The target is the bacterial small ribosomal subunit protein uS15.

Target sequence: MLTQEAKSEIIAKYAVHEGDTGSPEVQIAVLTARIAYLTEHLKEHKKDHHSRRGLLKMVGHRRRLLSYLYKKDIERYRSIIAKLNLRK

Starting minibinder sequence: DAAAEAQRLLERLAERARGSPKKARVVYYLRQLFNVVMSNDFSDEADELAIYYYDRAIDILLDDDDDDDDEEFEDLLDDFLDLVLDIAISRAQ

This is the structural model for those sequences.
Amino acid sequence: MLTQEAKSEIIAKYAVHEGDTGSPEVQIAVLTARIAYLTEHLKEHKKDHHSRRGLLKMVGHRRRLLSYLYKKDIERYRSIIAKLNLRK
Amino acid sequence: DAAAEAQRLLERLAERARGSPKKARVVYYLRQLFNVVMSNDFSDEADELAIYYYDRAIDILLDDDDDDDDEEFEDLLDDFLDLVLDIAISRAQ
């Protein structure tokens, strides 16, 4: 589970300007952390179909945000991909 | 690699589903889910279809009065879903 403290650290780390709590970069970073957590959770809880459904939704949401950045600002896209170590 | 293995798991699921209408329906929706995830369609509509196919597969799997739970089928299904999610995670824009 992503704690409020962990979420705040992610927001601070990936903010693109002061006060940024909702930019695509921040949203992608928070989703990436949640996806990582649920992926590990499901390794131990293989029949938690509700969480798997949520994971599938988050993956789609992150993909749409990444697609948005790719179309609108390729340099921001490249930056967040590199910072989060997301593969092509 | 992951796609090839997911396809192999689908084939094993289909084989194990023989003689079971319930399992055959589950496998049908799992294949539809896989096809959406493998498509080049990254639209909101495609994401909604993936969720729909997932929901249908799970609803059928859990909704039956339990005859014999087939742990091997469910283990293959769990492995398949893990691979599908890995594929979905890795297919970036």
């Amino acid at each position: 589970m992503l704690t409020q403290e962990a979420k705040s650290e992610i927001i601070a780390k990936y903010a693109v300007h002061e006060g940024d709590t909702g930019s695509p970069e921040v949203q992608i970073a928070v989703l990436t952390a949640r996806i990582a957590y649920l992926t590990e959770h499901l390794k131990e809880h293989k029949k938690d179909h509700h969480s798997r459904r949520g994971l599938l939704k988050m993956v789609g949401h992150r993909r749409r945000l990444l697609s948005y950045l790719y179309k609108k600002d390729i340099e921001r896209y490249r930056s967040i991909i590199a910072k989060l170590n997301l593969r092509k | 690699d992951a796609a090839a293995e997911a396809q192999r798991l689908l084939e094993r699921l289909a084989e194990r589903a023989r003689g079971s209408p319930k399992k055959a329906r589950v496998v049908y929706y799992l294949r539809q889910l896989f096809n959406v995830v493998m498509s080049n369609d990254f639209s909101d509509e495609a994401d909604e279809l993936a969720i729909y196919y997932y929901d249908r597969a799970i609803d059928i799997l859990l909704d039956d009065d339990d005859d014999d739970d087939d742990e091997e089928f469910e283990d293959l299904l769990d492995d398949f879903l893990d691979l599908v999610l890995d594929i979905a995670i890795s297919r970036a824009q």

The structures and binding effects described here all come from computation rather than measurement.

## Design 1: Glu74 and Arg91

Mutating Glu74 to Lys and Arg91 to Glu in the binder leaves predicted stability about level with the starting design, which remains the baseline. Lys74, in helix 4, gives up a salt bridge to target Lys47. Glu91, in the terminal loop, forms one with target Arg63, which in turn loses its bridge to binder Asp47. These gains and losses may roughly cancel.

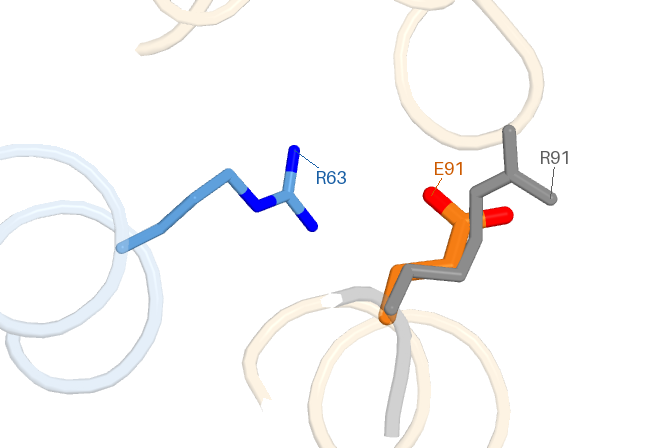
Arg91 to Glu beside target Arg63, with the old side chain in gray, the new one in orange and target residues in blue. Only one of the repeated predictions is pictured each time, with dashes for its possible hydrogen bonds; only those that persist from model to model count as bonds in the text.

## Design 2: Asp44 and Ile89

Asp44 to Arg with Ile89 to Pro is predicted to destabilize the complex, and the baseline stands. Arg44 puts a positive charge in helix 3 where aspartate paired with target Arg64. Pro89 loses the packing of isoleucine against target Ile35 and Val59, and the binder shifts its pose. Charge repulsion, a proline disturbing helix 4, or both could be responsible.

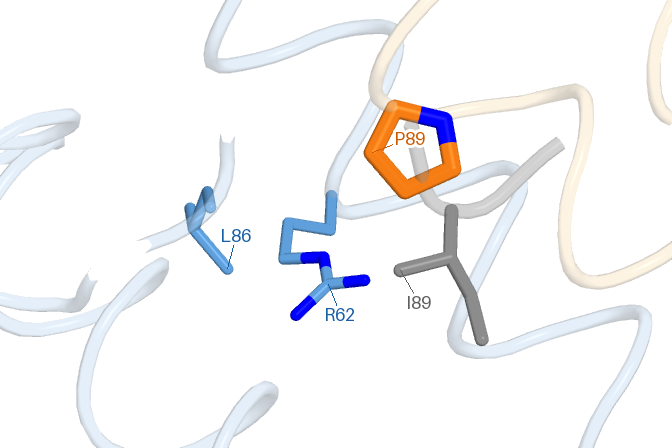
Ile89 to Pro near target Arg62 and Leu86, with the old binder laid onto the new pose.

## Design 3: Asp47 and Glu74

The design with Asp47 to Ser and Glu74 to Ala ranks lower and is set aside. Asp47, in helix 3, bridges target Arg63 and Arg64, whereas serine only grazes target Gly60. Ala74 cannot pair with target Lys47. Since Design 1 tolerates losing that lysine bridge, Asp47 is the likelier source of the cost.

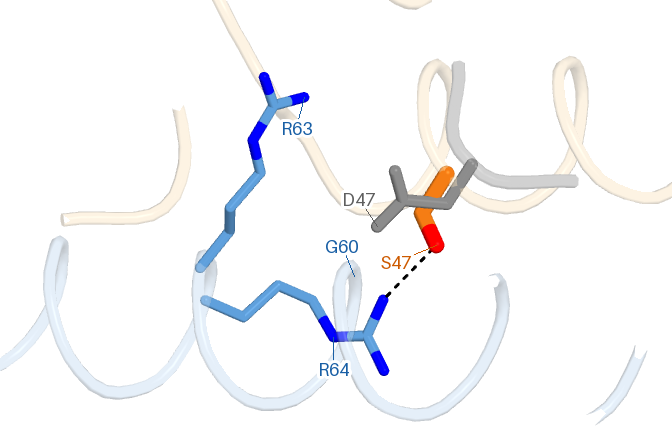
Asp47 to Ser, with target Gly60, Arg63 and Arg64.

## Design 4: Ile51 and Asp55

With Ile51 to Glu and Asp55 to Phe, both in helix 3, the design ranks far lower and is dropped. No reliable binding arrangement emerges. In the baseline, Ile51 rests on target Leu56 and Lys57, and Asp55 pairs with target Arg53. The mutations put charge at a hydrophobic contact and a nonpolar ring at a charged one, and either mismatch could matter.

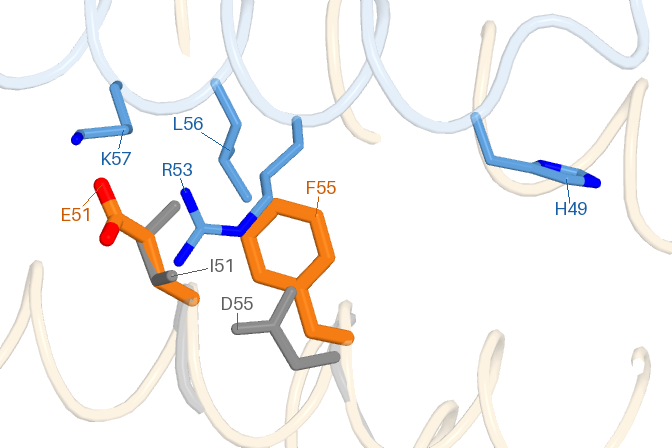
Ile51 to Glu and Asp55 to Phe, laid onto the earlier pose beside target His49, Arg53, Leu56 and Lys57.

## Design 5: Ala88 and Ile89

Ala88 to Phe and Ile89 to Val, neighbors in helix 4, together rank below the baseline and are not kept. Phe88 reaches target Leu56, Val59 and Arg63, where alanine only brushes Val59. The shorter Val89 keeps target Val59 but loses Ile35. That lost hydrophobic contact may outweigh whatever the ring adds.

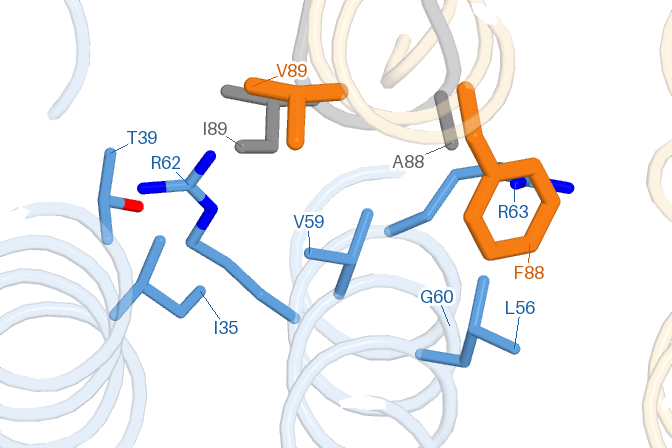
Ala88 to Phe and Ile89 to Val, with target residues including Ile35, Leu56, Val59 and Arg63.

## Design 6: Asp82 and Leu85

Asp82 to Leu with Leu85 to Lys is predicted to destabilize the complex greatly, so the baseline holds. The variant's placement is too uncertain to assign contacts. In the baseline's helix 4, Asp82 pairs with target Arg52 while Leu85 nestles against Arg52, Leu55 and Leu56. A lysine there would plausibly bury positive charge next to an arginine just deprived of its acidic partner.

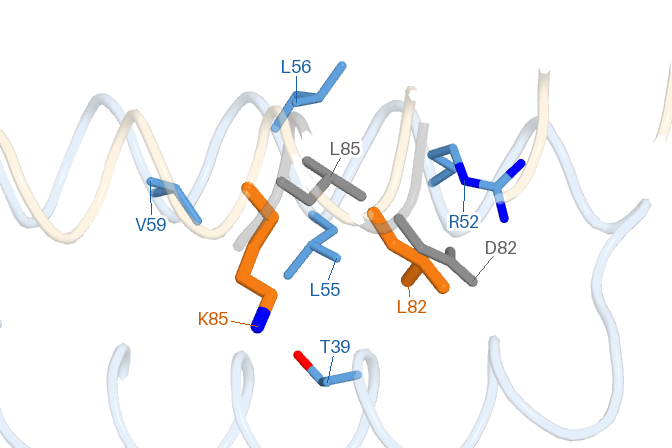
Leu85 to Lys and Asp82 to Leu, with target Thr39, Arg52, Leu55, Leu56 and Val59.

## Design 7: Asp47 and Ile58

Changing Asp47 to Tyr and Ile58 to Met ranks far lower, and neither is retained. Met58 lies against target His49 as isoleucine does. Tyr47 packs against target Val59 and Gly60 but forfeits the salt bridges to Arg63 and Arg64. Read with Design 3, this suggests that position 47 needs negative charge more than bulk.

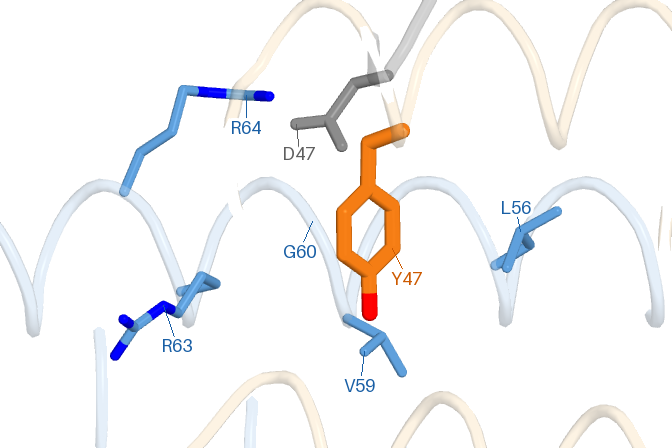
Asp47 to Tyr, with target Leu56, Val59, Gly60, Arg63 and Arg64.

## Design 8: Ile51 and Glu74

Ile51 to Trp plus Glu74 to Trp falls far below the baseline and is discarded. The model finds no dependable pose. Trp74 cannot form the salt bridge to target Lys47, but that loss is tolerated in Design 1. Suspicion falls more on Trp51, which may be too large for the space isoleucine fills against target Leu56 and Lys57.

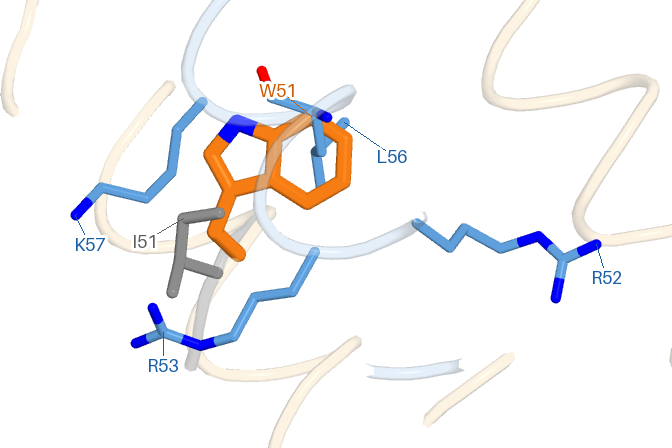
Ile51 to Trp, laid onto the earlier pose beside target Arg52, Arg53, Leu56 and Lys57.

## Design 9: Phe42 and Asp78

Phe42 to Pro with Asp78 to Asn is predicted to stabilize the complex, and this design becomes the baseline. In the loop before helix 3, Pro42 contacts target Ser67, where phenylalanine lay against Arg63. In helix 4, Asn78 stays against target Lys46 but loses the bridge to Lys47. Binder Asp47 also gains contact with target Gly60. Proline may stiffen the loop favorably, though the contacts do not clearly explain the gain.

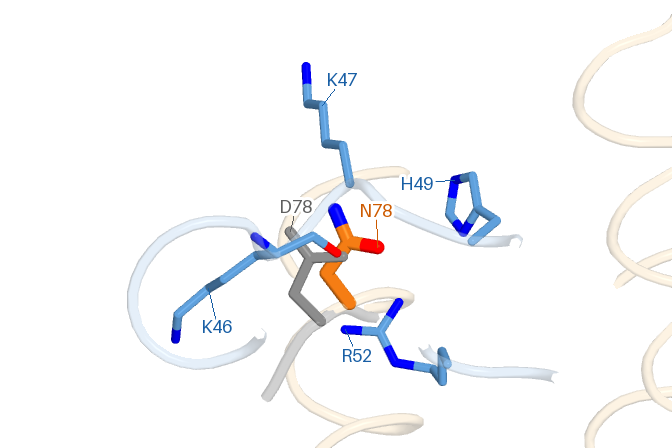
Asp78 to Asn, with target Lys46, Lys47, His49 and Arg52.

## Design 10: Pro42 and Asp55

Pro42 to Asp and Asp55 to Trp rank far below the new baseline and are not adopted. Asp42 hydrogen-bonds to target Ser67 and touches Arg63. Trp55 packs against target His50 and Arg53, but the salt bridge to Arg53 is gone. Binder Ile51 also loses target Arg53 and Leu56, and binder Ile89 loses Val59, so the added contacts seem to come at the expense of central packing.

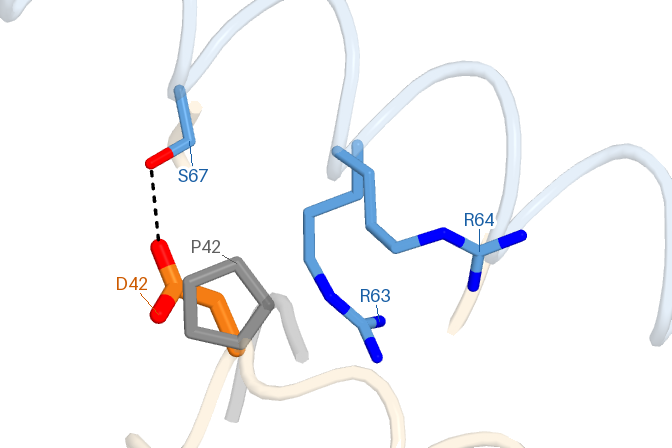
Pro42 to Asp, with target Arg63, Arg64 and Ser67.

## Design 11: Ile51 and Ala88

A large destabilization is predicted for Ile51 to Asp with Ala88 to Trp, leaving the baseline in place. No trustworthy pose results. Aspartate is a poor substitute for isoleucine against target Leu56 and the aliphatic stems of Arg53 and Lys57, while Trp88 may crowd target Val59 and Arg63. All the Ile51 replacements so far rank far lower, although each has a companion mutation.

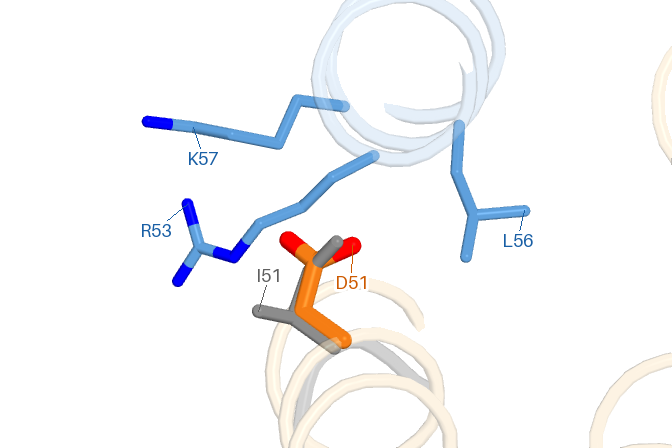
Ile51 to Asp, laid onto the earlier pose beside target Arg53, Leu56 and Lys57.

## Design 12: Asp44 and Asp82

Asp44 to Glu with Asp82 to Asn ranks higher and is carried forward as the baseline. Glu44 keeps its charge but only skims target Arg64. Asn82 exchanges salt bridges with target Lys46 and Arg52 for hydrogen bonds to Arg52 and the backbone of target Leu42. Binder Arg91 gains a backbone hydrogen bond to target Arg63. A neutral amide may be cheaper to bury than a carboxylate, but neither mutation is tested alone.

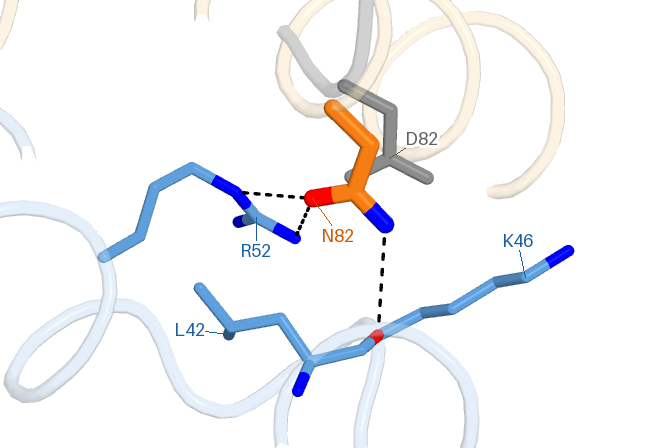
Asp82 to Asn, with target Leu42, Lys46 and Arg52.

## Design 13: Asp55 and Gln93

Mutating Asp55 to Ile and Gln93 to Asp ranks far lower, so both are dropped. Ile55 still touches target Arg53 but cannot pair with its charge. At the binder's terminus, Asp93 loses the hydrogen bonds Gln93 makes to target Tyr77 and Arg87, along with packing against target Leu86. Binder Asn40 and Arg91 also lose hydrogen bonds to target Arg63. Either mutation could contribute, but the loss of Asp55 recurs from Designs 4 and 10.

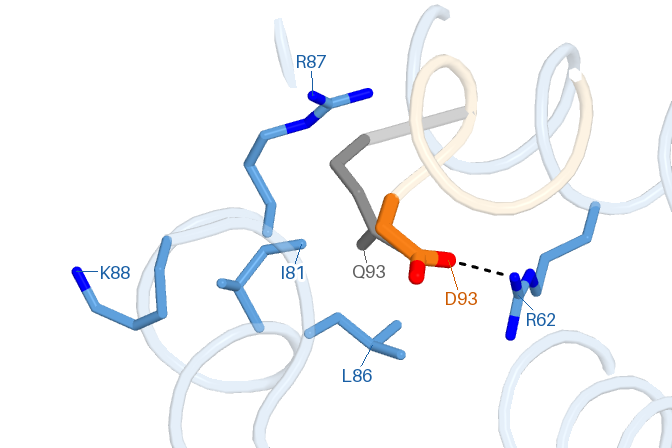
Gln93 to Asp, with target Arg62, Ile81, Leu86, Arg87 and Lys88.

## Design 14: Asn78 and Arg91

Asn78 to Tyr with Arg91 to Glu makes little predicted difference, and the baseline is unchanged. Tyr78 extends beyond target Lys46 to Lys47 and His49. Glu91 has no lasting contact, and binder Asn82 loses its hydrogen bond to the backbone of target Leu42. Broader packing may simply offset the lost polar contacts.

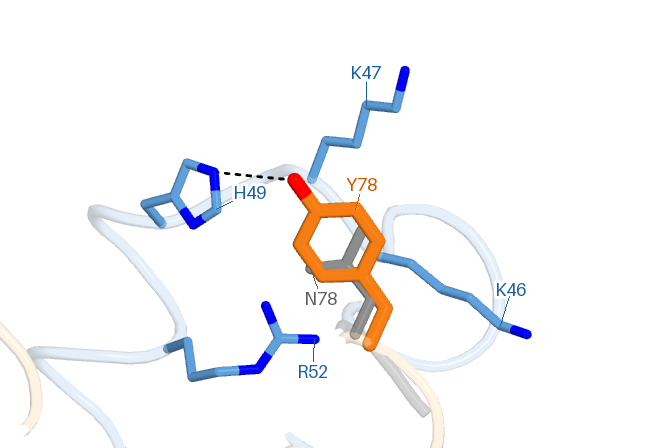
Asn78 to Tyr, with target Lys46, Lys47, His49 and Arg52.

## Design 15: Leu77 and Ile89

With Leu77 to Met and Ile89 to Met, the design ranks about even with the baseline and does not replace it. Either side chain at position 77 in helix 4 only grazes target His49. Met89 preserves packing against both target Ile35 and Val59. The contrast with valine and proline suggests that position 89 needs enough hydrophobic reach to span them.

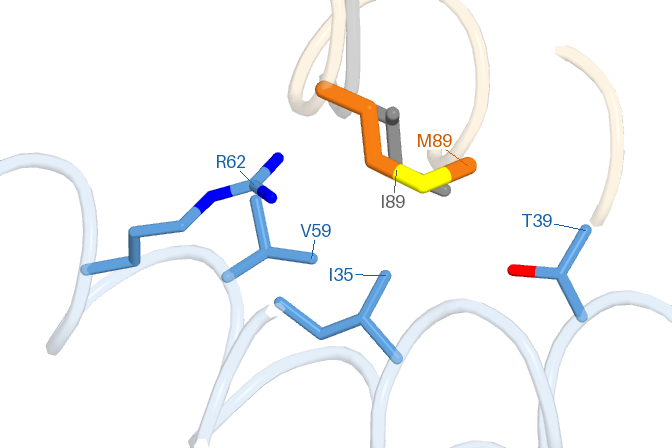
Ile89 to Met, with target Ile35, Thr39, Val59 and Arg62.

## Design 16: Ala88 and Arg91

Ala88 to Phe together with Arg91 to Leu is predicted to stabilize the complex and becomes the baseline. Phe88 covers target Leu56, Val59, Gly60 and Arg63, a surface alanine leaves mostly untouched. Leu91 keeps the backbone hydrogen bond to target Arg63 while removing a nearby positive charge. Unlike in Design 5, Ile89 is intact, which may let the ring's packing pay off, though Leu91 could share the credit.

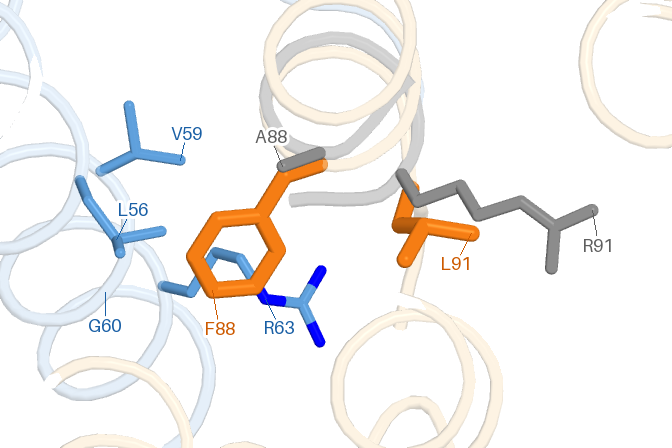
Ala88 to Phe and Arg91 to Leu, with target Leu56, Val59, Gly60 and Arg63.

## Design 17: Asn78 and Leu85

Asn78 to Asp with Leu85 to Trp ranks far lower and is set aside. Asp78 makes only glancing contact with target Lys46, Lys47 and His49. Trp85 retains leucine's partners, target Arg52, Leu55 and Leu56, and adds a hydrogen bond to the Arg52 backbone. However, binder Tyr54 loses target Leu56, binder Asp47 loses Gly60, and binder Pro42 loses Ser67. The large ring may wedge neighboring contacts apart.

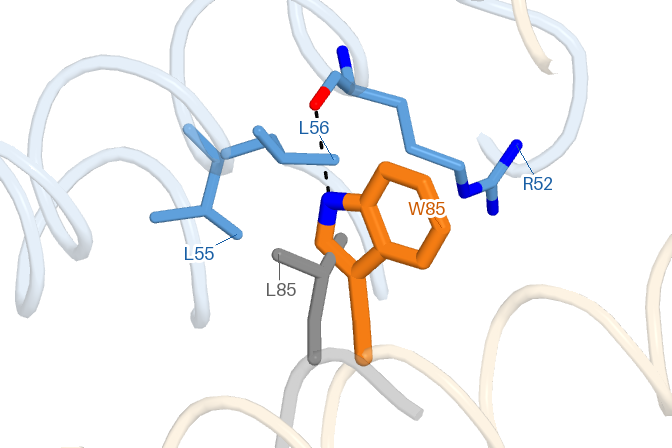
Leu85 to Trp, with target Arg52, Leu55 and Leu56.

## Design 18: Leu81 and Leu85

Leu81 to Gln and Leu85 to Glu are predicted to destabilize the complex strongly and are not kept. Gln81, in helix 4, still lies against target Arg52. Glu85 forms a salt bridge with that arginine and keeps target Leu55 but loses Leu56, while binder Glu74 loses its bridge to target Lys47. The new ion pair apparently cannot repay the loss of hydrophobic packing.

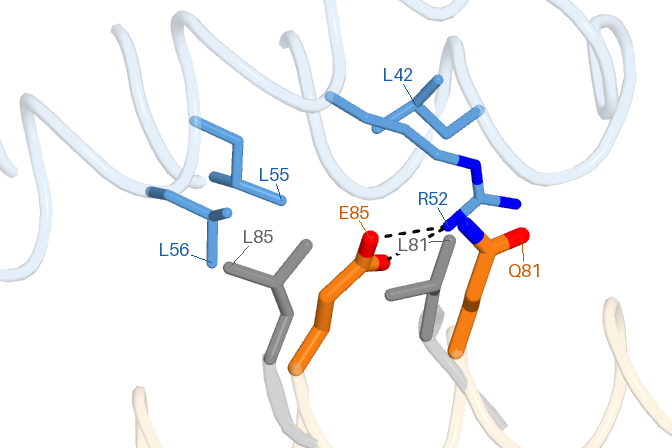
Leu85 to Glu and Leu81 to Gln, with target Leu42, Arg52, Leu55 and Leu56.

## What the predictions favor

The best design overall is Design 16, which ranks far higher than the start. It carries Phe42 to Pro, Asp44 to Glu, Asp78 to Asn, Asp82 to Asn, Ala88 to Phe and Arg91 to Leu.

Final sequence: DAAAEAQRLLERLAERARGSPKKARVVYYLRQLFNVVMSNDPSEEADELAIYYYDRAIDILLDDDDDDDDEEFEDLLNDFLNLVLDIFISLAQ

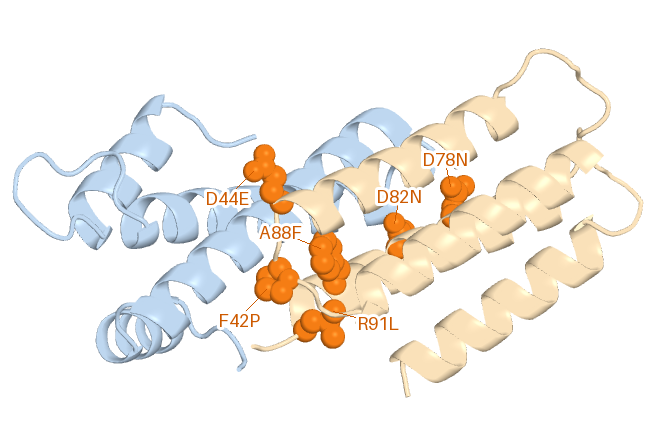
The final complex, with the target in pale blue, the binder in pale orange and side chains that differ from the start as orange spheres.

Because the mutations come in pairs, preferences at single positions are inferences. The predictions favor a closely fitted hydrophobic center on target Leu55, Leu56 and Val59, extending to Ile35. The binder supplies it with medium aliphatic side chains at Ile51 and Leu85, isoleucine or methionine at 89, and phenylalanine at 88 when accompanied by Ile89 and Leu91. Binder Tyr54, never mutated, packs against target Arg52, Arg53 and Leu56 and hydrogen-bonds to the His49 backbone.

Around that center, the predictions favor acids at particular places: binder Asp47 facing target Arg64 and binder Asp55 facing target Arg53. Not every basic target residue needs an opposite charge, since neutral asparagines at binder positions 78 and 82 serve beside target Lys46 and Arg52. Proline is suited to the loop at binder position 42, while positions 74, 78 and 91 appear more permissive.

The binder changes to avoid are charge or tryptophan at 51 and 85, valine or proline at 89, and removal of the acids at 47 and 55, even when the replacement makes new contacts.